# An antibody Fv against the β-sheet face of DapX

An exposed isoleucine sits on a β-strand of DapX, a protein from Pseudomonadota, offering a nonpolar foothold among glutamines. A short helix and aspartate-bearing loops border the site, against which a series of antibody Fv variants was compared. All structures and binding outcomes here were predicted by computation, and none came from an assay.

Target sequence: MNVISAGLDKSATDAANRAQNRASTTMDVQSAADDTGLPMLVVRGPFNVVWQRLPAALEKVGMKVTDSTRSQGNMAVTYKPLSDSDWQELGASDPGLASGDYKLQVGDLDNRSSLQFIDPKGHTLTQSQNDALVAVFQAAFSK

Starting Fv: VH: QVQLVQSGAEVKKPGASVKVSCKAFGYTFTRYVMHWVRQAPGQGLEWVGWINGSSGDTNYAQKFQGRVTMTRDTSISTAYMELSRLRSDDTAVYYCARNQRFLQTFDIWGQGTMVTVSS VL: DIQMTQSPSSVSASVGDRVTIACRASESNSWFFNWYQQRPGKAPQLLIYAASNLQSGVPSRFSGSGSGTDFTLTINSLQPEDFATYYCQQSKNDLFTFGGGTKLEIK

Predicted structure:
Amino acid sequence: MNVISAGLDKSATDAANRAQNRASTTMDVQSAADDTGLPMLVVRGPFNVVWQRLPAALEKVGMKVTDSTRSQGNMAVTYKPLSDSDWQELGASDPGLASGDYKLQVGDLDNRSSLQFIDPKGHTLTQSQNDALVAVFQAAFSK
Amino acid sequence: QVQLVQSGAEVKKPGASVKVSCKAFGYTFTRYVMHWVRQAPGQGLEWVGWINGSSGDTNYAQKFQGRVTMTRDTSISTAYMELSRLRSDDTAVYYCARNQRFLQTFDIWGQGTMVTVSS
Amino acid sequence: DIQMTQSPSSVSASVGDRVTIACRASESNSWFFNWYQQRPGKAPQLLIYAASNLQSGVPSRFSGSGSGTDFTLTINSLQPEDFATYYCQQSKNDLFTFGGGTKLEIK
């Protein structure tokens, strides 16, 4: 079955490779801190591109956008953790975040964008939680 | 050091306009939103509106819509608030405040600008 | 339109007292709920964010709690520098609203 799926994916794989080559040069994800010392993810892409792609990327990782305000750069998202098998299919590990409603702030860093989360209890993420999301969002922006 | 420095006090007649400036120091101006908040003598805080330092997008409280204009000059890290058709009840201290956009908090405030509208 | 009802409007207390200030929002599920302190003749300063988190440098005698529409600020063991006016604030849909303020006066 997987061999047939790989064969059927060949033309899609070629298209995905071209898109991933362009996307991987602009959509790498890394952990950082903002200029007040709070954890953030940095996505290598301009704000307009990252904002447009975010809803689809979020959905891949169990996050659904329920409201957004582009002028403020924020999104309300609802998180339901994926199953263990869904995490493995994505090529990432469960980040260990609680289910519930998060606020996502997207910042404009010129040719890069920041992502910062407020958890359901109103707390910023810890550095460890932020670090766990690097691989999650790298996978979400790939393929 | 992070700070906001505002222009000096203004005395205006009813019907005039006033433009208050707020210069940012010690941080990247374009990464934050600047708010304006006023306080009439002996009264509470009243939110006027905000301007995004990067995009220049604005949002105003309903009661100021049509009378307030917020602008910024990114080359000198300065935000401006202009209030037109002034009335005596516009007499207040006008503060600029940096919104830590992520937390939606006003974490740094200017010293305030007294605007007096006397008939 | 979010309305913020802050009570009491003023309170007289002594050094060492415990004071509780209440704030009620007209709508539930505020995105962010914050508290500010304003000393006489000074600009306001951030005290508490996201209902219960102390801003850096704020003494632990301050605490915030609440959820939904009802929020409180508590000051344990009042100090002379705590005599000020306190404001709650919330934001929703890119709009920001302050409560009417609570003036804390020395008895």
């Amino acid at each position: 079955m997987n061999v047939i799926s790989a064969g059927l994916d060949k033309s899609a794989t070629d298209a995905a490779n071209r898109a991933q080559n362009r996307a991987s040069t602009t959509m790498d994800v890394q952990s950082a801190a903002d200029d007040t010392g709070l954890p953030m993810l940095v996505v290598r892409g301009p704000f307009n591109v990252v904002w447009q792609r975010l809803p689809a990327a979020l959905e891949k990782v169990g996050m659904k956008v329920t409201d957004s305000t582009r002028s403020q750069g924020n999104m309300a998202v609802t998180y339901k953790p994926l199953s263990d098998s869904d995490w493995q299919e994505l090529g990432a590990s469960d980040p260990g975040l609680a289910s519930g409603d998060y606020k996502l702030q997207v910042g404009d860093l010129d040719n890069r964008s920041s992502l910062q989360f407020i958890d359901p209890k109103g707390h910023t993420l810890t550095q460890s939680q932020n670090d766990a999301l690097v691989a999650v969002f790298q996978a979400a922006f790939s393929k | 050091q992070v700070q906001l420095v505002q222009s000096g006090a203004e005395v205006k007649k009813p019907g005039a306009s006033v433009k208050v400036s707020c210069k940012a120091f010690g941080y990247t101006f374009t990464r934050y939103v600047m708010h304006w908040v006023r306080q009439a003598p002996g009264q509470g805080l009243e939110w006027v509106g905000w301007i995004n330092g990067s995009s220049g997008d604005t949002n105003y409280a309903q009661k100021f819509q049509g009378r307030v204009t917020m602008t910024r000059d990114t080359s000198i890290s300065t935000a401006y608030m202009e209030l037109s058709r002034l009335r005596s009840d516009d007499t207040a201290v006008y503060y600029c405040a940096r919104n830590q956009r992520f937390l939606q908090t006003f974490d740094i405030w200017g010293q305030g600008t007294m605007v007096t509208v006397s008939s | 339109d979010i309305q913020m009802t802050q009570s009491p409007s003023s309170v007289s207390a002594s050094v060492g007292d415990r004071v509780t200030i209440a704030c009620r929002a007209s709508e539930s599920n505020s995105w962010f709920f914050n508290w500010y302190q304003q000393r006489p003749g000074k600009a306001p300063q951030l005290l508490i964010y996201a209902a219960s988190n102390l801003q850096s440098g704020v003494p632990s005698r301050f605490s915030g709690s609440g959820s939904g529409t009802d929020f409180t600020l508590t000051i344990n063991s009042l100090q002379p520098e705590d005599f000020a006016t306190y404001y709650c604030q919330q934001s929703k849909n890119d709009l920001f609203t302050f409560g009417g303020g609570t003036k804390l006066e020395i008895k």

Binder residues carry the prefix HC (heavy chain) or LC (light chain), and unprefixed residues belong to DapX. Numbering is sequential along each chain. Each design was built on the best one so far, called the baseline, and compared with it.

## The sheet face and its rim

In the starting model, HC F102 lay across the isoleucine, I118, and neighbors including L38, Q105 and Q116. LC W31 and LC F32 flanked K103.

The first design, HC D57A + HC R101K + HC L103Y + LC F32L, was predicted to be severely damaging. HC R101 had hydrogen-bonded to the backbone of Q72, HC L103 had rested on L38, and LC F32 had covered K103 and I118, while HC D57 had no lasting contact. The variant could not be placed reliably, so the cause remained unclear.

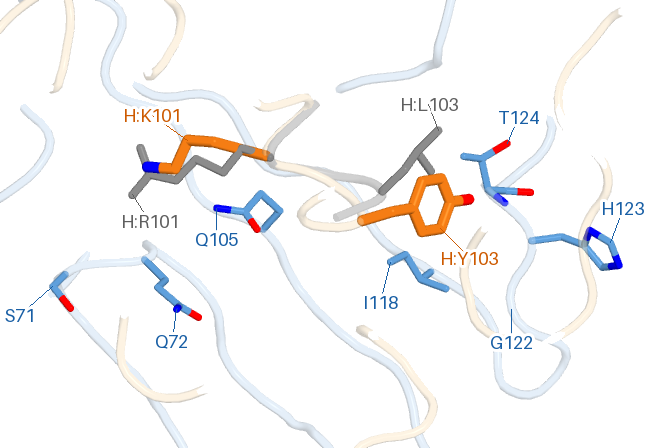
HC R101K + HC L103Y are shown near target Q72, Q105, I118 and T124, with old side chains gray, new ones orange and target residues blue. The close-ups each come from a single predicted structure, whose polar contacts are dashed; the discussion ignores those that don't recur across predictions.

HC Y32F + HC D57A + HC L103G + LC W31F came out far behind in the prediction. It removed the hydroxyl of HC Y32, which had bonded to D35, deleted the side chain against L38, and shrank the ring lying on M75, A76 and K103. Any of these losses could have contributed, but no dependable binding geometry emerged.

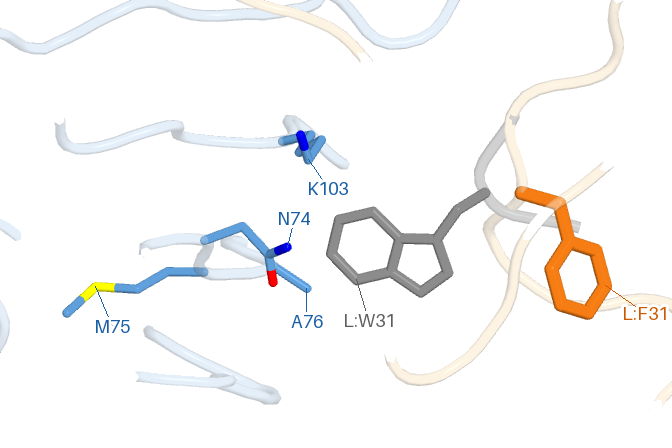
LC W31F is overlaid on the earlier pose beside target N74, M75, A76 and K103.

The pair LC A50S + LC D94L was computed to be highly unfavorable. LC A50 had sat against G122, and LC D94 had met the helix, hydrogen-bonding to S71 and leaning on Q72. A leucine side chain cannot form that bond, a plausible cost, although the variant's position was too uncertain to tell. The starting Fv remained the baseline.

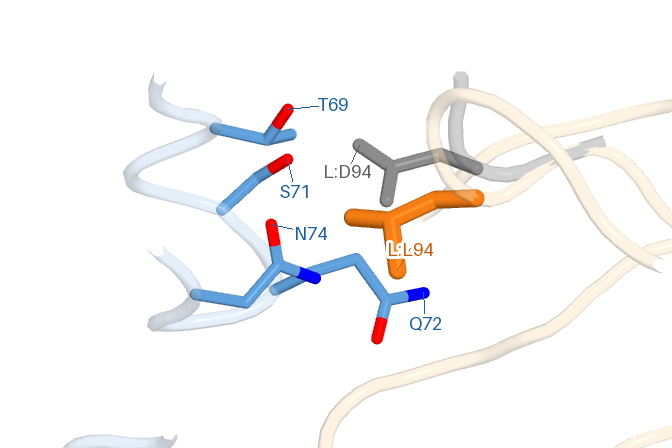
LC D94L is overlaid on the earlier pose beside target T69, S71, Q72 and N74.

## The CDR3 loops

LC S91N, in CDR-L3, was predicted to be advantageous and entered the baseline. Neither serine nor asparagine touched the target consistently, and HC Q100 lost its hydrogen bond to T36, so the contacts did not explain the gain.

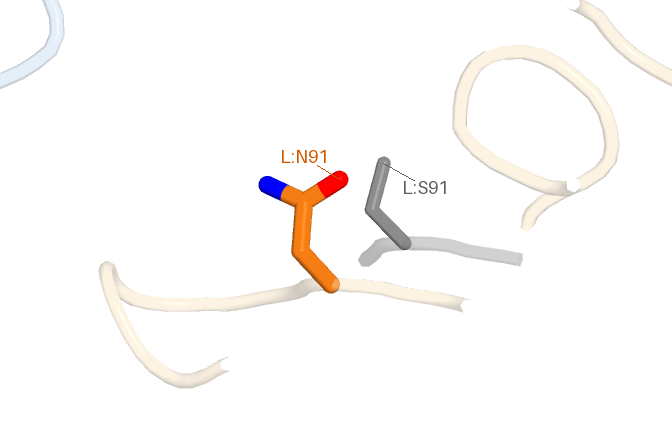
LC S91N is shown with no target residue near enough to draw.

With HC F102P + HC L103F, the design came well ahead in the prediction, a large gain that was carried forward. In CDR-H3, proline kept Q105, Q116 and I118 from the old ring's wider footprint, while the new phenylalanine exchanged leucine's contact with L38 for I118 and T124. The Fv shifted: HC R101 settled on Q105 and G107, and HC Q104 bonded to N74, while bonds from HC Q100 to D34 and LC D94 to Q72 disappeared. Proline may have stiffened the loop and presented the adjacent ring to the nonpolar patch, but neither mutation was tested alone.

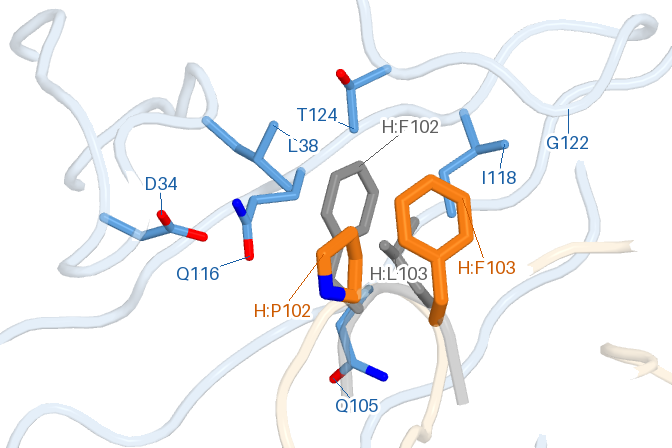
HC F102P + HC L103F are shown with target L38, Q105, Q116, I118 and T124.

HC P102Y + LC N53T was predicted to destabilize the complex greatly and was dropped. Proline had fitted against Q105, Q116 and I118, and LC N53 in CDR-L2 had bonded to the backbone of G122. Tyrosine may have been too bulky, or threonine too short, but there was no trustworthy structure to settle it.

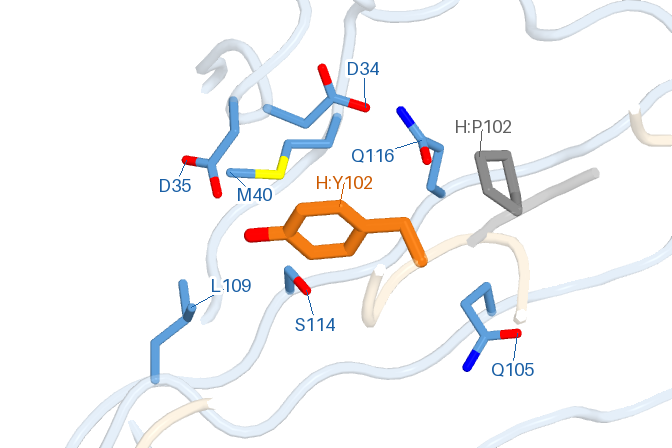
HC P102Y is shown with target D34, D35, Q105, L109 and Q116.

## The acidic edge and the helix

HC R31H, in CDR-H1, was computed to be favorable and was retained. Histidine preserved arginine's contact with L109 and added a hydrogen bond to D110. Neighboring HC T30 also bonded to D110, while LC D94 lost touch with T69. The compact imidazole probably let the loop meet this carboxylate more neatly.

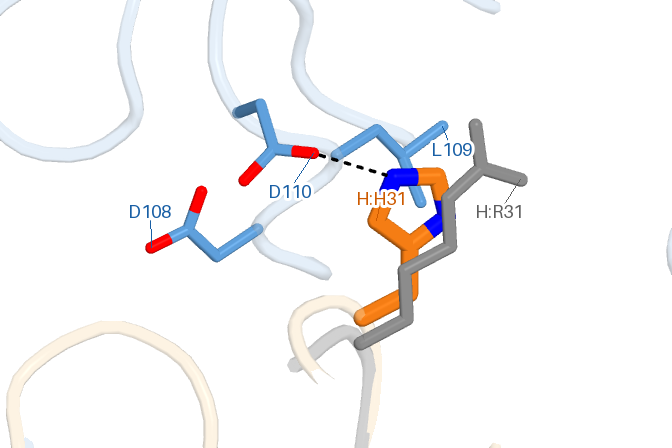
HC R31H is shown with target D108, L109 and D110.

HC D107S + LC F96L was predicted to be tolerated, leaving the baseline unchanged. The original residues had only grazed T36 and Q72, respectively, and their replacements made no persistent contact. HC Q100 also lost its bond to D35, at no evident net cost.

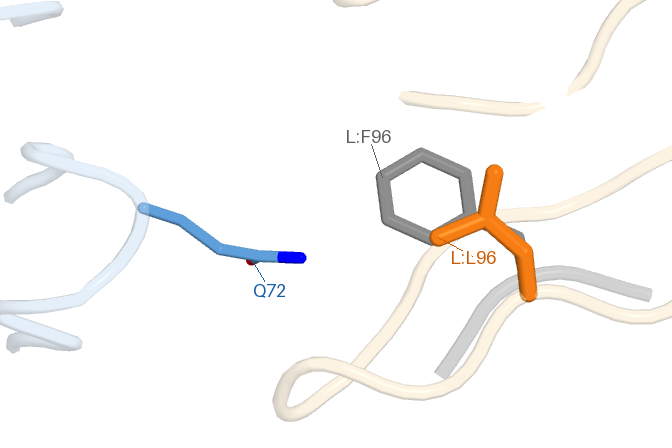
LC F96L is shown with target Q72.

The combination HC V33I + HC S54R + LC S30I + LC N91S came out ahead in the prediction and became the baseline. In CDR-H2, arginine replaced serine's hydrogen bond to D108 with a salt bridge and lay along D108 and D110. HC I33 brushed S71 and Q72, and LC I30 brushed K103. Restoring LC S91 removed a bond that the asparagine had by then formed with Q72, while HC Q104 switched its bond from Q105 to Q72. Charge pairing was a plausible source of the gain, though it was not isolated.

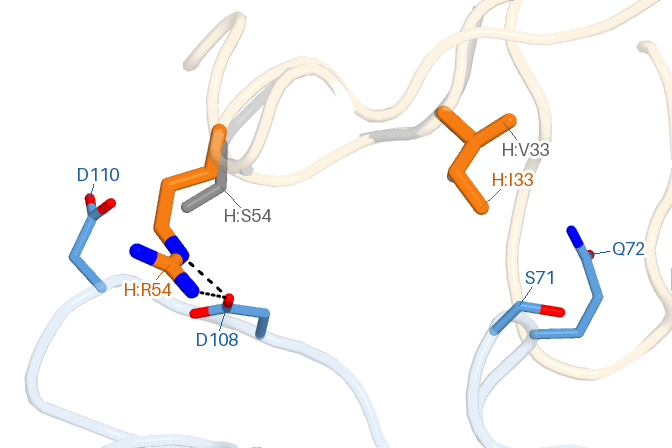
HC S54R + HC V33I are shown with target S71, Q72, D108 and D110.

LC N93G was predicted to be harmless but was not adopted. The CDR-L3 asparagine had hydrogen-bonded to T69, whereas glycine only skimmed T69, Q72 and N74, and LC D94 came away from Q72. The lost bond may have been worth little, as is common where water can substitute.

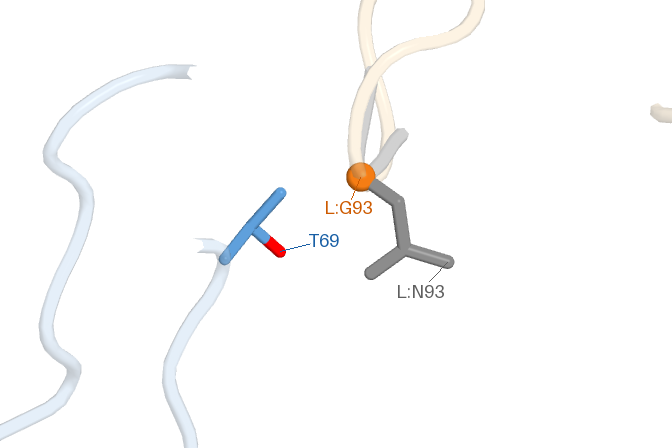
LC N93G is shown with target T69.

## CDR-H3 along the strands

HC R54K + HC F103W + LC I30Y + LC N93P was computed to be strongly unfavorable and was set aside. Lysine formed salt bridges with D108 and D110. Tryptophan kept I118 and T124, reached L38 and bonded to the backbone of G122. Tyrosine lost the faint contact with K103, and proline traded the T69 bond for packing against T69 and N74. These mostly reasonable contacts did not explain so large a decline. Elsewhere, HC T30 lost D110, HC Q100 lost T36 and HC R101 lost G107, suggesting that added bulk or backbone restraint disturbed the wider fit.

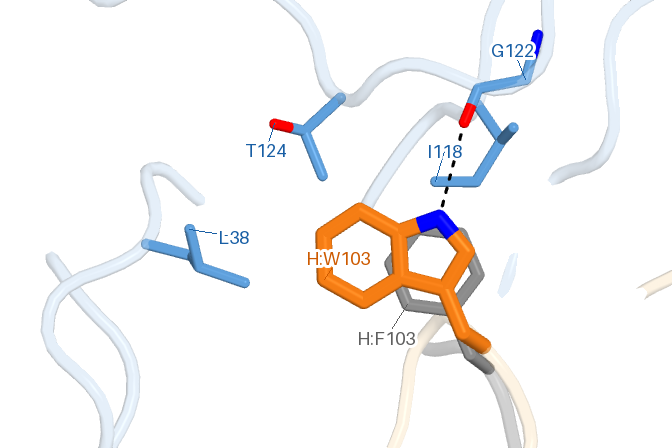
HC F103W is shown with target L38, I118, G122 and T124.

The design HC R54N + HC R101G + LC F32I + LC A50S fell behind the baseline in the prediction. Asparagine reduced the D108 salt bridge to a hydrogen bond, glycine gave up G107 and most of the contact with Q105, and isoleucine held K103 but not I118. New bonds, including one from LC S50 to the backbone of G122, apparently did not make up for the lost charge and packing.

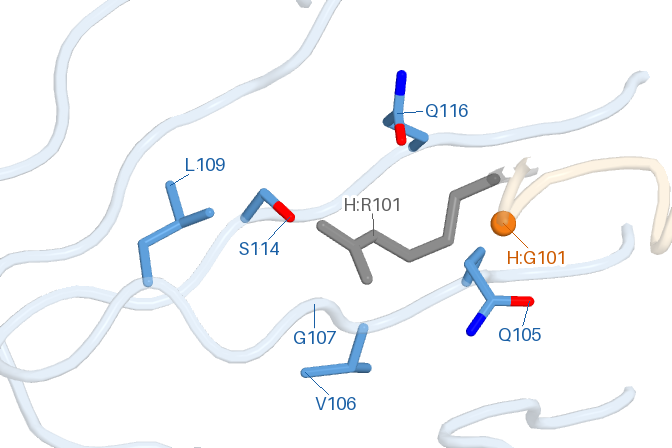
HC R101G is shown with target Q105, V106, G107 and Q116.

On its own, HC R101H was predicted to be harmful, so arginine stayed. Histidine lay against Q105 and V106, bonding to the former and to the backbone of the latter, but no longer reached G107. The HC Q100 bond also moved from D35 to T36. Arginine's length or charge seemed to matter more than the added hydrogen bonds.

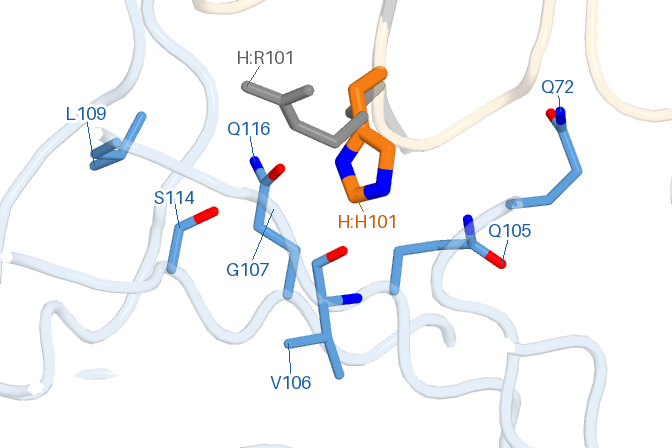
HC R101H is shown with target Q72, Q105, V106 and G107.

## CDR-L3 beside the helix

LC N93T came out level in the prediction and was not carried forward. Threonine lost the bond to T69 and made only glancing contact with T69, Q72 and N74. As with glycine, this suggested that the bond was dispensable.

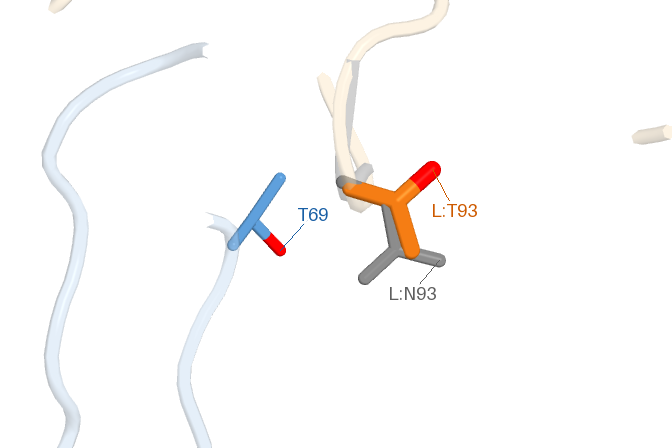
LC N93T is shown with target T69.

## The whole interface

The best design overall carried HC R31H + HC V33I + HC S54R + HC F102P + HC L103F + LC S30I. It came out far ahead of the start in the prediction, with a confidently modelled interface.

Final Fv: VH: QVQLVQSGAEVKKPGASVKVSCKAFGYTFTHYIMHWVRQAPGQGLEWVGWINGRSGDTNYAQKFQGRVTMTRDTSISTAYMELSRLRSDDTAVYYCARNQRPFQTFDIWGQGTMVTVSS VL: DIQMTQSPSSVSASVGDRVTIACRASESNIWFFNWYQQRPGKAPQLLIYAASNLQSGVPSRFSGSGSGTDFTLTINSLQPEDFATYYCQQSKNDLFTFGGGTKLEIK

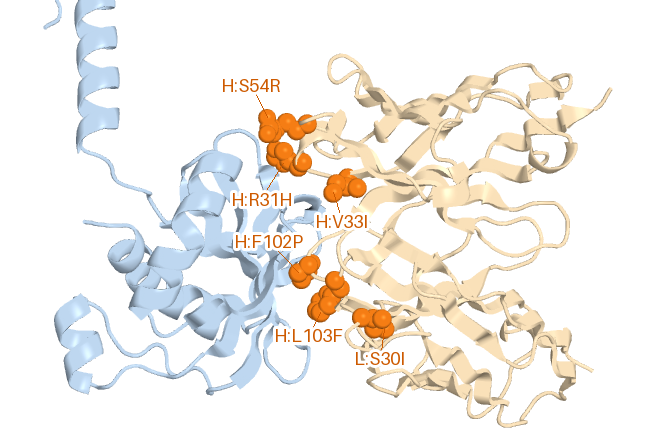
The final complex is shown with the target pale blue, the binder pale orange and side chains that differ from the start as orange spheres.

At the center, the predictions favored compact HC P102 paired with aromatic HC F103 over the I118 patch, and long, cationic HC R101 across Q105 and G107. At the acidic edge they favored hydrogen-bond donors and positive charge: HC T30 and HC H31 at D110, and HC R54 at D108. The best model also had HC Y32, HC R98 and HC Q100 engaging D35, the rings of LC W31 and LC F32 around K103, and LC D94 bonded to S71.

LC N93, LC F96 and HC D107 accepted the substitutions tried. The predictions disfavored replacing HC R101. They also disfavored designs with tyrosine at HC 102, with tyrosine, tryptophan or glycine at HC 103, with smaller side chains at LC 31 or LC 32, or with leucine at LC 94, although those mutations appeared only in combinations. Additional contacts did not by themselves improve predicted binding.